User: The target is a cytoplasmic protein from the PVC group: MSEENTLENIKIDGSNLWKEENFTDLQVGSIRKMTPIKLDGTEDEMRTATYSATTNIMTPNGALPISGEIEATNLEEAVENFSDAINAAVKKLQEDMIKMQQEQANKIVTPEELRGGKNDIII
The starting antibody Fv is: VH: EVQLQQSGAELVKPGSSVKISCKTSGDTFILQLINWVKQSHGKSLEWIGNISIVLNEIRYNQKFKGKATLTVDKSSSTAYIQLNSLTSEDSAVYYCARPPNTFNPDGLRAFAYWGQGTTLTVSS VL: DIVMTQSPASLSASVGDTVTITCRASEFISDDLTWYQQKQGGSPQLLVYAADNLADAVPSRFSGSGSGTQFSLKINRLQPEDFGTYYCQHYDSTTIAFGGGTKLEIK

Predicted structure:
């Protein structure tokens, strides 16, 4: 009760603004471009834009989004490298699943604990 | 173009097993959810089960547990259904089918793509 | 388990007629209802998804409607190529169920 929880401590940092753009073909996935922006709304050309890829893995429980960074300097390169970014994210997911199975083999755990980990979103 | 190409018709004896293939092309196999559907003569379609390729997560219709086994071969972009302990009641057309891979949430729950079907005849 | 009940089981109609096929879910399914057409000798093909959205290349004489537990597929100005069997389907994270089908025969 002595400490105050107020919305006054929630402040946007005007010196660290980014413009978000999303590009999607509505089928395979989307590309998110993050462009650093100066406070006057113009692009900060001293910093580079970043690109990330997102697609869905189809599971029995529904769609599971997976994301990865795209190595690209423009949207054309991001489109060309989309598949590589997704393949890397999928490979990472598969490796993490194998590691988790190995850790469970080395532990005393219950089936309920095993099910708790399956619903996590993987990035 | 997305295509699902199934293996040819099978004529088999009771008590045996059969493995039906569904080869996919035209988009990314590993991201897909492959469903299997049975159609008996003049009867409605019955969902058998599905498999999430990358996660190797399988769900079966309870009616087909022990009857059907779903597998995939990622290197050949092929899904399989194995049917065991065959009887004449297993005689049917078997389809593979899948939803589109889309971010449009309205379309994720519909089978947009179907294989041509595989006729299985189990006779003495 | 959700049961999908289609009616009628069969229907005869003439070219040019308007026909309506119904599907009832045993439980509330919102708009998670899909329609398929299966022509003789072919695979099922997607007609309508999410109750009332036409799939690509489906003629506008087809329309879907309904929500909750009651759904309809309407075919205006019936054409010779429309004969076949129509199936409704519900698909959610726990259930994938098909209706019993409606056989549409052209007189």
């Amino acid at each position: 009760m002595s400490e105050e929880n107020t919305l006054e401590n929630i402040k946007i940092d005007g010196s660290n603004l980014w413009k978000e753009e999303n590009f999607t073909d509505l089928q395979v996935g989307s590309i998110r471009k993050m462009t650093p922006i100066k406070l006057d709304g113009t692009e900060d050309e001293m910093r580079t834009a970043t690109y990330s890829a997102t697609t869905n893995i189809m599971t029995p429980n529904g769609a599971l989004p997976i994301s990865g960074e795209i190595e690209a300097t423009n949207l054309e390169e991001a489109v060309e490298n989309f598949s590589d970014a997704i393949n890397a994210a999928v490979k990472k997911l598969q490796e993490d699943m194998i590691k988790m199975q190995q850790e469970q083999a080395n532990k005393i755990v219950t089936p309920e604990e095993l099910r708790g980990g399956k619903n996590d979103i993987i990035i | 173009e997305v295509q699902l190409q199934q293996s040819g018709a099978e004529l088999v004896k009771p008590g045996s097993s059969v493995k039906i293939s569904c080869k996919t092309s035209g988009d990314t196999f590993i991201l897909q959810l492959i469903n299997w559907v049975k159609q008996s003569h003049g009867k409605s379609l019955e969902w058998i089960g599905n498999i999430s390729i990358v996660l190797n997560e399988i769900r079966y219709n309870q009616k087909f547990k022990g009857k059907a086994t779903l597998t995939v071969d990622k290197s050949s972009s092929t899904a399989y259904i194995q049917l065991n302990s065959l009887t004449s009641e297993d005689s049917a057309v078997y389809y593979c089918a899948r939803p589109p891979n889309t971010f449009n949430p309205d379309g994720l729950r519909a089978f947009a793509y179907w294989g041509q079907g595989t006729t299985l005849t189990v006779s003495s | 388990d959700i049961v999908m009940t289609q009616s009628p089981a069969s229907l005869s109609a003439s070219v040019g007629d308007t026909v309506t096929i119904t599907c009832r879910a045993s439980e509330f399914i919102s708009d998670d209802l899909t329609w398929y057409q299966q022509k003789q000798g072919g695979s099922p093909q997607l007609l309508v998804y999410a109750a009332d959205n036409l799939a690509d290349a489906v003629p506008s004489r087809f329309s879907g409607s309904g929500s909750g537990t009651q759904f309809s597929l309407k075919i205006n100005r019936l054409q010779p190529e429309d004969f076949g069997t129509y199936y409704c389907q519900h698909y959610d994270s726990t259930t994938i169920a098909f209706g019993g089908g409606t056989k549409l025969e052209i007189k």

Expert: All structures and binding outcomes here are computed predictions, not measurements.

User: Numbering each chain sequentially, does heavy Ile58→Thr weaken or strengthen association with the target?

Expert: It is predicted to strengthen it. In CDR-H2, heavy Ile58 has no steady contact, and threonine only grazes target Pro60, so the benefit may be indirect. Heavy Phe29 gains packing on target Ile86 and Asn87, and heavy Gln32 on target Met58, although other contacts go, including heavy Ser52's hydrogen bond to the target Met58 backbone. This becomes the working design.

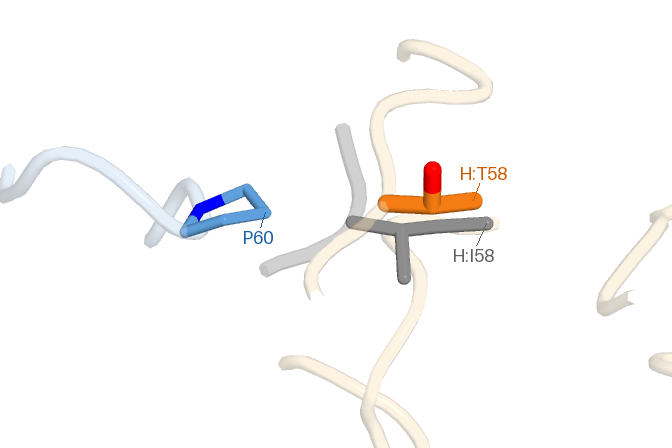
Heavy Ile58→Thr beside target Pro60, with the old side chain gray, the new one orange and target residues blue. Throughout, dashed lines are the polar contacts of just the one model drawn; a bond that most other predictions lack is treated as absent in the text.

User: What would you expect from heavy Phe29→His with heavy Phe103→Ala?

Expert: Expect weaker binding. Heavy Phe29 in CDR-H1 rests on target Ile86 and Asn87, while heavy Phe103 in CDR-H3 covers target Gln27, Val28, Gly29, Thr55 and Asn56. The variant cannot be placed reliably. Losing the broad surface of heavy Phe103 is a plausible cause, but the histidine may contribute.

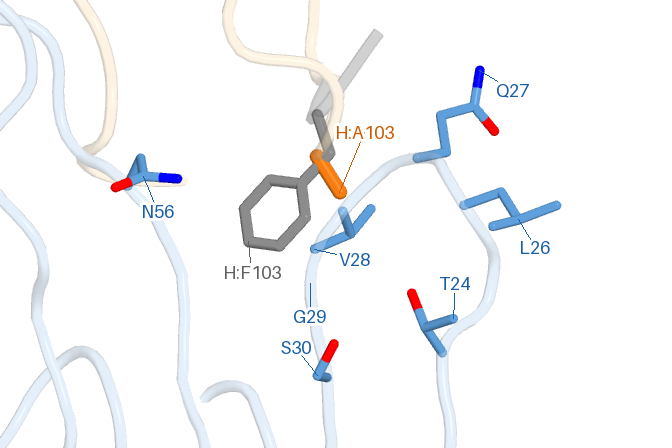
Heavy Phe103→Ala near target Gln27, Val28, Gly29 and Asn56.

User: Is heavy Thr28→His with heavy Asn50→Leu going to bind worse?

Expert: Yes, worse in the prediction. Heavy Thr28 only brushes target Ser83, as heavy Asn50 does target Pro60. No dependable pose emerges for the variant, and such faint contacts do not explain why.

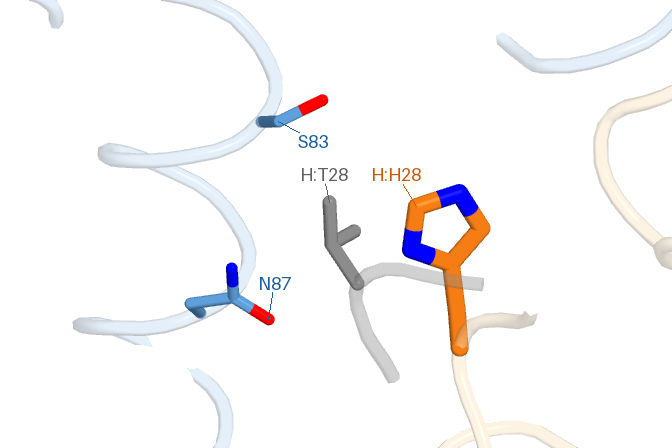
Heavy Thr28→His, overlaid on the working design's pose, near target Ser83 and Asn87.

User: Does heavy Phe29→Tyr alone weaken or strengthen association?

Expert: Neither, as modelled. Tyrosine gives up the packing on target Ile86 and Asn87, and heavy Gln32 leaves target Met58, while heavy Phe103 picks up target Ser30 and Thr54. Either these changes offset each other or the lost contacts matter little. The working design keeps phenylalanine.

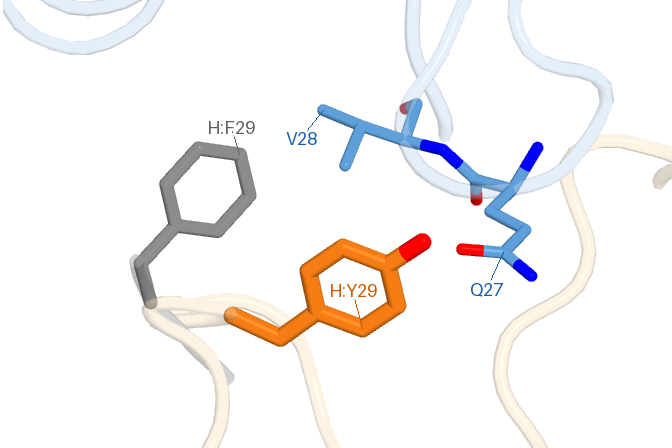
Heavy Phe29→Tyr with target Gln27 and Val28, the earlier binder overlaid on the new pose.

User: What should I expect from heavy Phe29→Asp plus heavy Leu55→Ile?

Expert: Expect weaker binding, with no trustworthy pose. Aspartate puts a charge where a ring meets nonpolar target Ile86. Isoleucine reshapes heavy Leu55, a CDR-H2 residue lightly touching target Ile57, Thr59, Leu64 and Leu93. Either could be responsible.

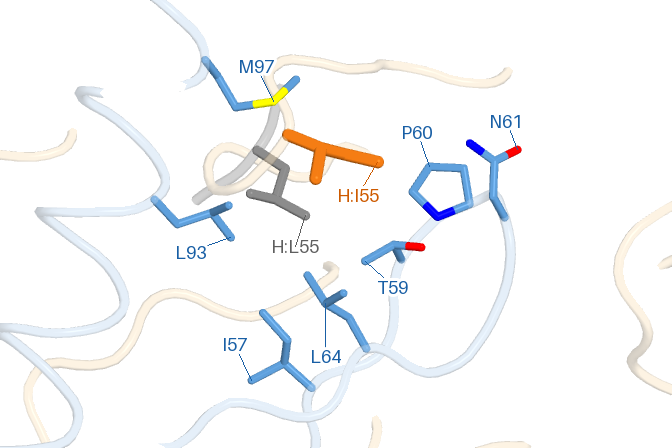
Heavy Leu55→Ile among target Ile57, Thr59, Leu64 and Leu93.

User: Will heavy Leu55→Ile bind worse than the working design when paired with heavy Leu31→Val?

Expert: Yes, predicted binding is worse, and the pose is again uncertain. Heavy Leu31 in CDR-H1 lies against target Thr55 and shares a backbone hydrogen bond with target Met58. Valine is shorter and branches nearer the backbone, which might disturb both contacts. However, the isoleucine is common to both weakened variants and remains a suspect.

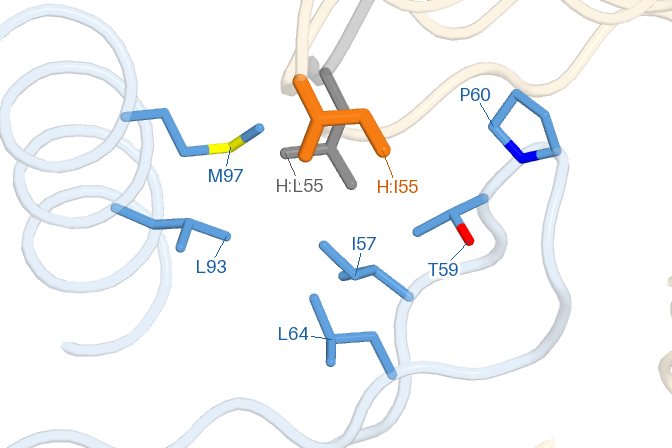
Heavy Leu55→Ile near target Ile57, Pro60, Leu64 and Met97.

User: Do heavy Phe103→Met and heavy Asn104→Asp weaken or strengthen association?

Expert: They strengthen it in the prediction. Heavy Phe103 makes a backbone hydrogen bond with target Gln27; methionine makes one with target Leu26 instead and nestles against both residues. Its flexible, nonpolar side chain may follow this loop better than a rigid ring. Heavy position 104 has no stable contact either way, and heavy Gln32 loses target Met58. The substitutions' effects cannot be separated, and both enter the working design.

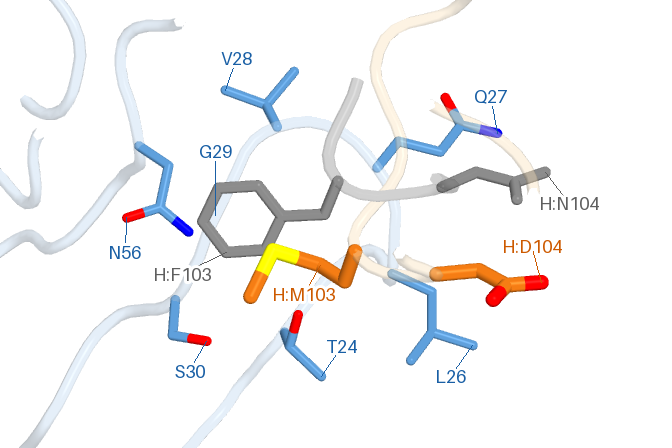
Heavy Phe103→Met and Asn104→Asp near target Leu26, Gln27 and Val28.

User: What would you expect from heavy Leu55→Asn with heavy Glu57→Asp?

Expert: Expect weaker binding, probably. Heavy Leu55 now sits against target Ile57, whereas asparagine merely skims target Thr59. Heavy position 57 keeps its contact with target Pro60 despite shortening. Elsewhere, heavy Leu31 gains target Ile57 and heavy Phe29 loses target Asn87. A likely reading is that a polar amide suits this hydrophobic patch poorly.

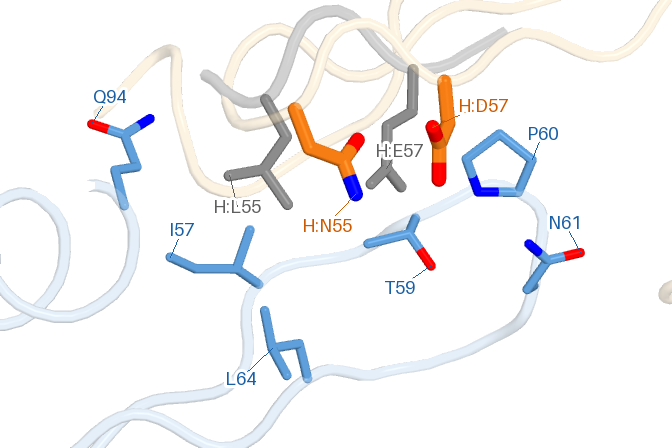
Heavy Leu55→Asn and Glu57→Asp beside target Ile57, Thr59 and Pro60.

User: Is heavy Leu55→Phe with heavy Thr102→Ser going to bind worse?

Expert: No, it is predicted to bind better. Phenylalanine keeps leucine's contact with target Ile57 and extends across target Thr59, Leu64, Leu93 and Gln94, plausibly filling a largely nonpolar surface between strand and helix. Heavy Ser102 only grazes target Leu26 and Gln27, without threonine's backbone hydrogen bond to the latter. Heavy Asn101 gains target Gln27, while heavy Phe29 leaves target Ile86 and Asn87. The ring looks the likelier contributor, though it is not tested alone. Both substitutions carry forward.

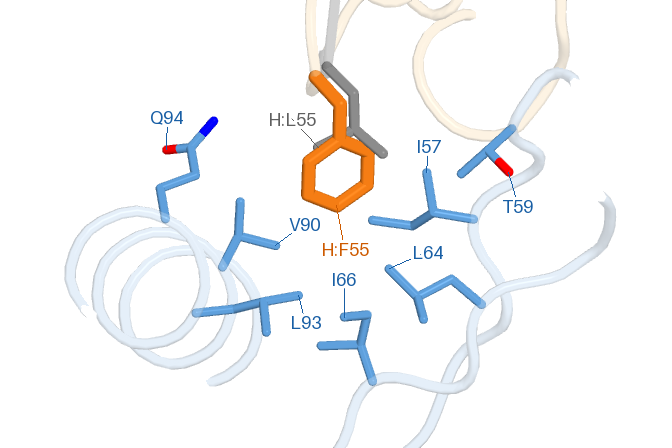
Heavy Leu55→Phe among target Ile57, Thr59, Leu64, Leu93 and Gln94.

User: Does heavy Ser52→Met with heavy Phe55→Tyr weaken or strengthen association?

Expert: It weakens the modelled association, and the pose shifts. Tyrosine meets target Met97 instead of phenylalanine's broad patch. Methionine presses on target Thr59, where serine lightly touches target Met58 through Pro60. Some contacts appear elsewhere, but heavy Glu57 loses target Pro60 and heavy Met103 loses its backbone bond to target Leu26. Either the added hydroxyl or methionine's bulk may be hard to accommodate.

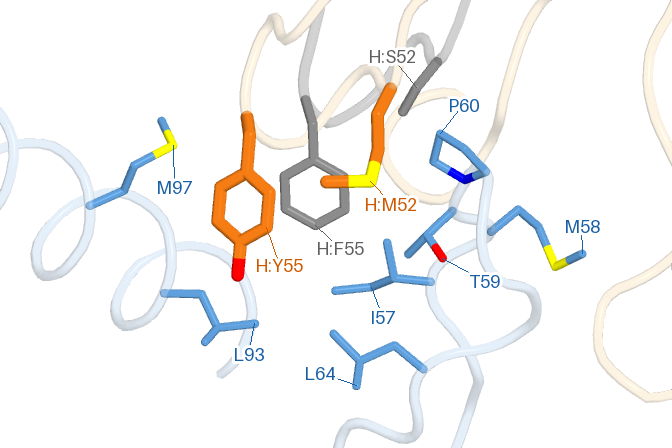
Heavy Ser52→Met and Phe55→Tyr near target Ile57, Thr59 and Met97.

User: What would you expect from heavy Thr58→Tyr and heavy Ser102→Thr?

Expert: Expect much weaker binding. Heavy Thr58 only brushes target Pro60, and heavy Ser102 target Leu26 and Gln27, yet the variant has no reliable placement. Since earlier working designs tolerate heavy Thr102, suspicion falls on the bulky tyrosine, though that is an inference.

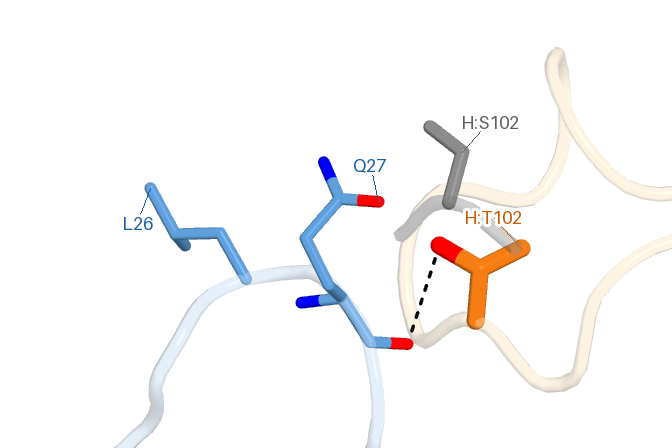
Heavy Ser102→Thr beside target Leu26 and Gln27.

User: Is heavy Leu33→Ala with heavy Asn56→Asp going to bind worse?

Expert: No, better, as computed. Heavy Leu33 in CDR-H1 spans target Met58, Thr59 and Pro60, and alanine retains only the first. However, heavy Asn50 now packs against target Pro60 and hydrogen-bonds to its backbone, and heavy Ser52 regains its bond to the target Met58 backbone. A smaller side chain may let these neighbours approach.

Heavy Val54 loses a hydrogen bond to target Gln94, and heavy Met103 its packing on target Gln27. Heavy position 56 has no steady contact before or after, but could act indirectly. Both substitutions join the working design.

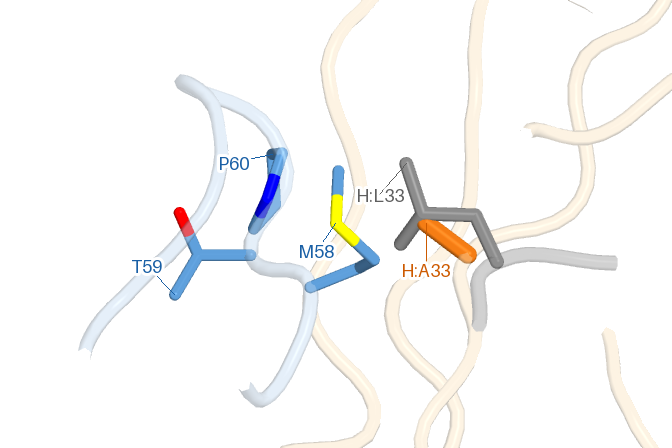
Heavy Leu33→Ala beside target Met58, Thr59 and Pro60.

User: Do heavy Gly107→Leu and light Asp52→Ser weaken or strengthen association?

Expert: They are predicted to do neither. These CDR-H3 and CDR-L2 positions lack lasting target contact in either form. Heavy Met103 loses packing on target Thr54 and Thr55 without evident cost. The working design stays.

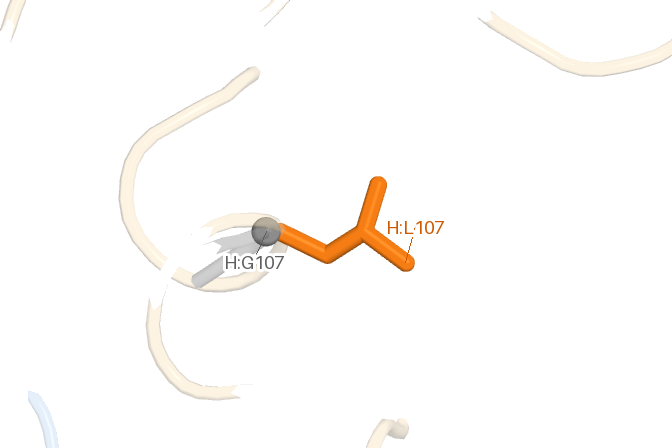
Heavy Gly107→Leu, with no target residue close enough to draw.

User: What would you expect from heavy Glu57→Leu with light Asp52→Ser?

Expert: Expect roughly unchanged binding. Leucine rests on target Pro60 as glutamate does, suggesting that this contact needs no charge. Light position 52 still does not engage the target. Neither substitution is kept.

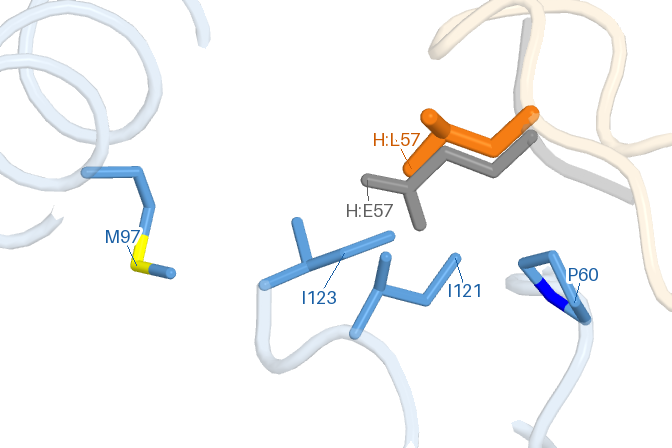
Heavy Glu57→Leu with target Pro60, Met97, Ile121 and Ile123.

User: Which design is best overall?

Expert: The one carrying heavy Leu33→Ala, Leu55→Phe, Asn56→Asp, Ile58→Thr, Thr102→Ser, Phe103→Met and Asn104→Asp, with the light chain unchanged. Its predicted binding is far better than the starting design's, with moderate confidence in the modelled interface.

Its sequence is: VH: EVQLQQSGAELVKPGSSVKISCKTSGDTFILQAINWVKQSHGKSLEWIGNISIVFDETRYNQKFKGKATLTVDKSSSTAYIQLNSLTSEDSAVYYCARPPNSMDPDGLRAFAYWGQGTTLTVSS VL: DIVMTQSPASLSASVGDTVTITCRASEFISDDLTWYQQKQGGSPQLLVYAADNLADAVPSRFSGSGSGTQFSLKINRLQPEDFGTYYCQHYDSTTIAFGGGTKLEIK

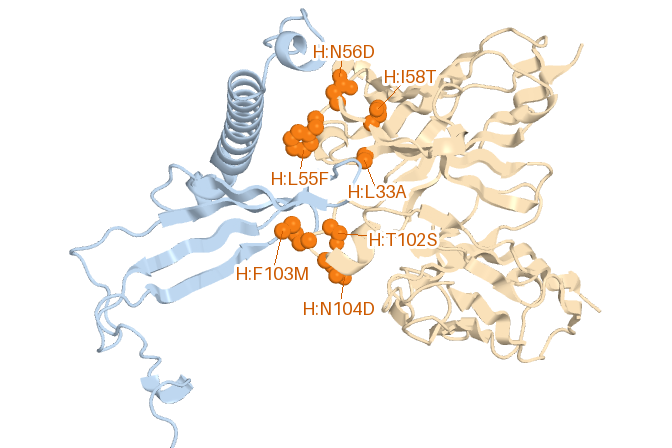
The final complex, with the target pale blue, the binder pale orange and the substituted side chains as orange spheres.

User: What does this target want from a binder?

Expert: The predictions favor a heavy-chain interface that combines hydrogen bonds to the target backbone with nonpolar packing. Heavy Leu31 and Ser52 bond to target Met58, and heavy Asn50 and Arg59 to target Pro60, with a small residue at heavy 33 apparently leaving room. Heavy Leu108 adds packing on target Met58.

They also favor a nonpolar aromatic ring at heavy 55, against target Ile57, Leu64 and Leu93. In CDR-H3, heavy Ser102 and a flexible, hydrophobic heavy Met103 pair their backbones with target Gln27 and Leu26, respectively. Heavy 57 accepts glutamate or leucine.

Changes to avoid in the heavy chain include isoleucine, asparagine or tyrosine at 55, alanine at 103, and added bulk at 52 or especially 58. Each of these cautions comes from paired substitutions, so its individual weight is uncertain.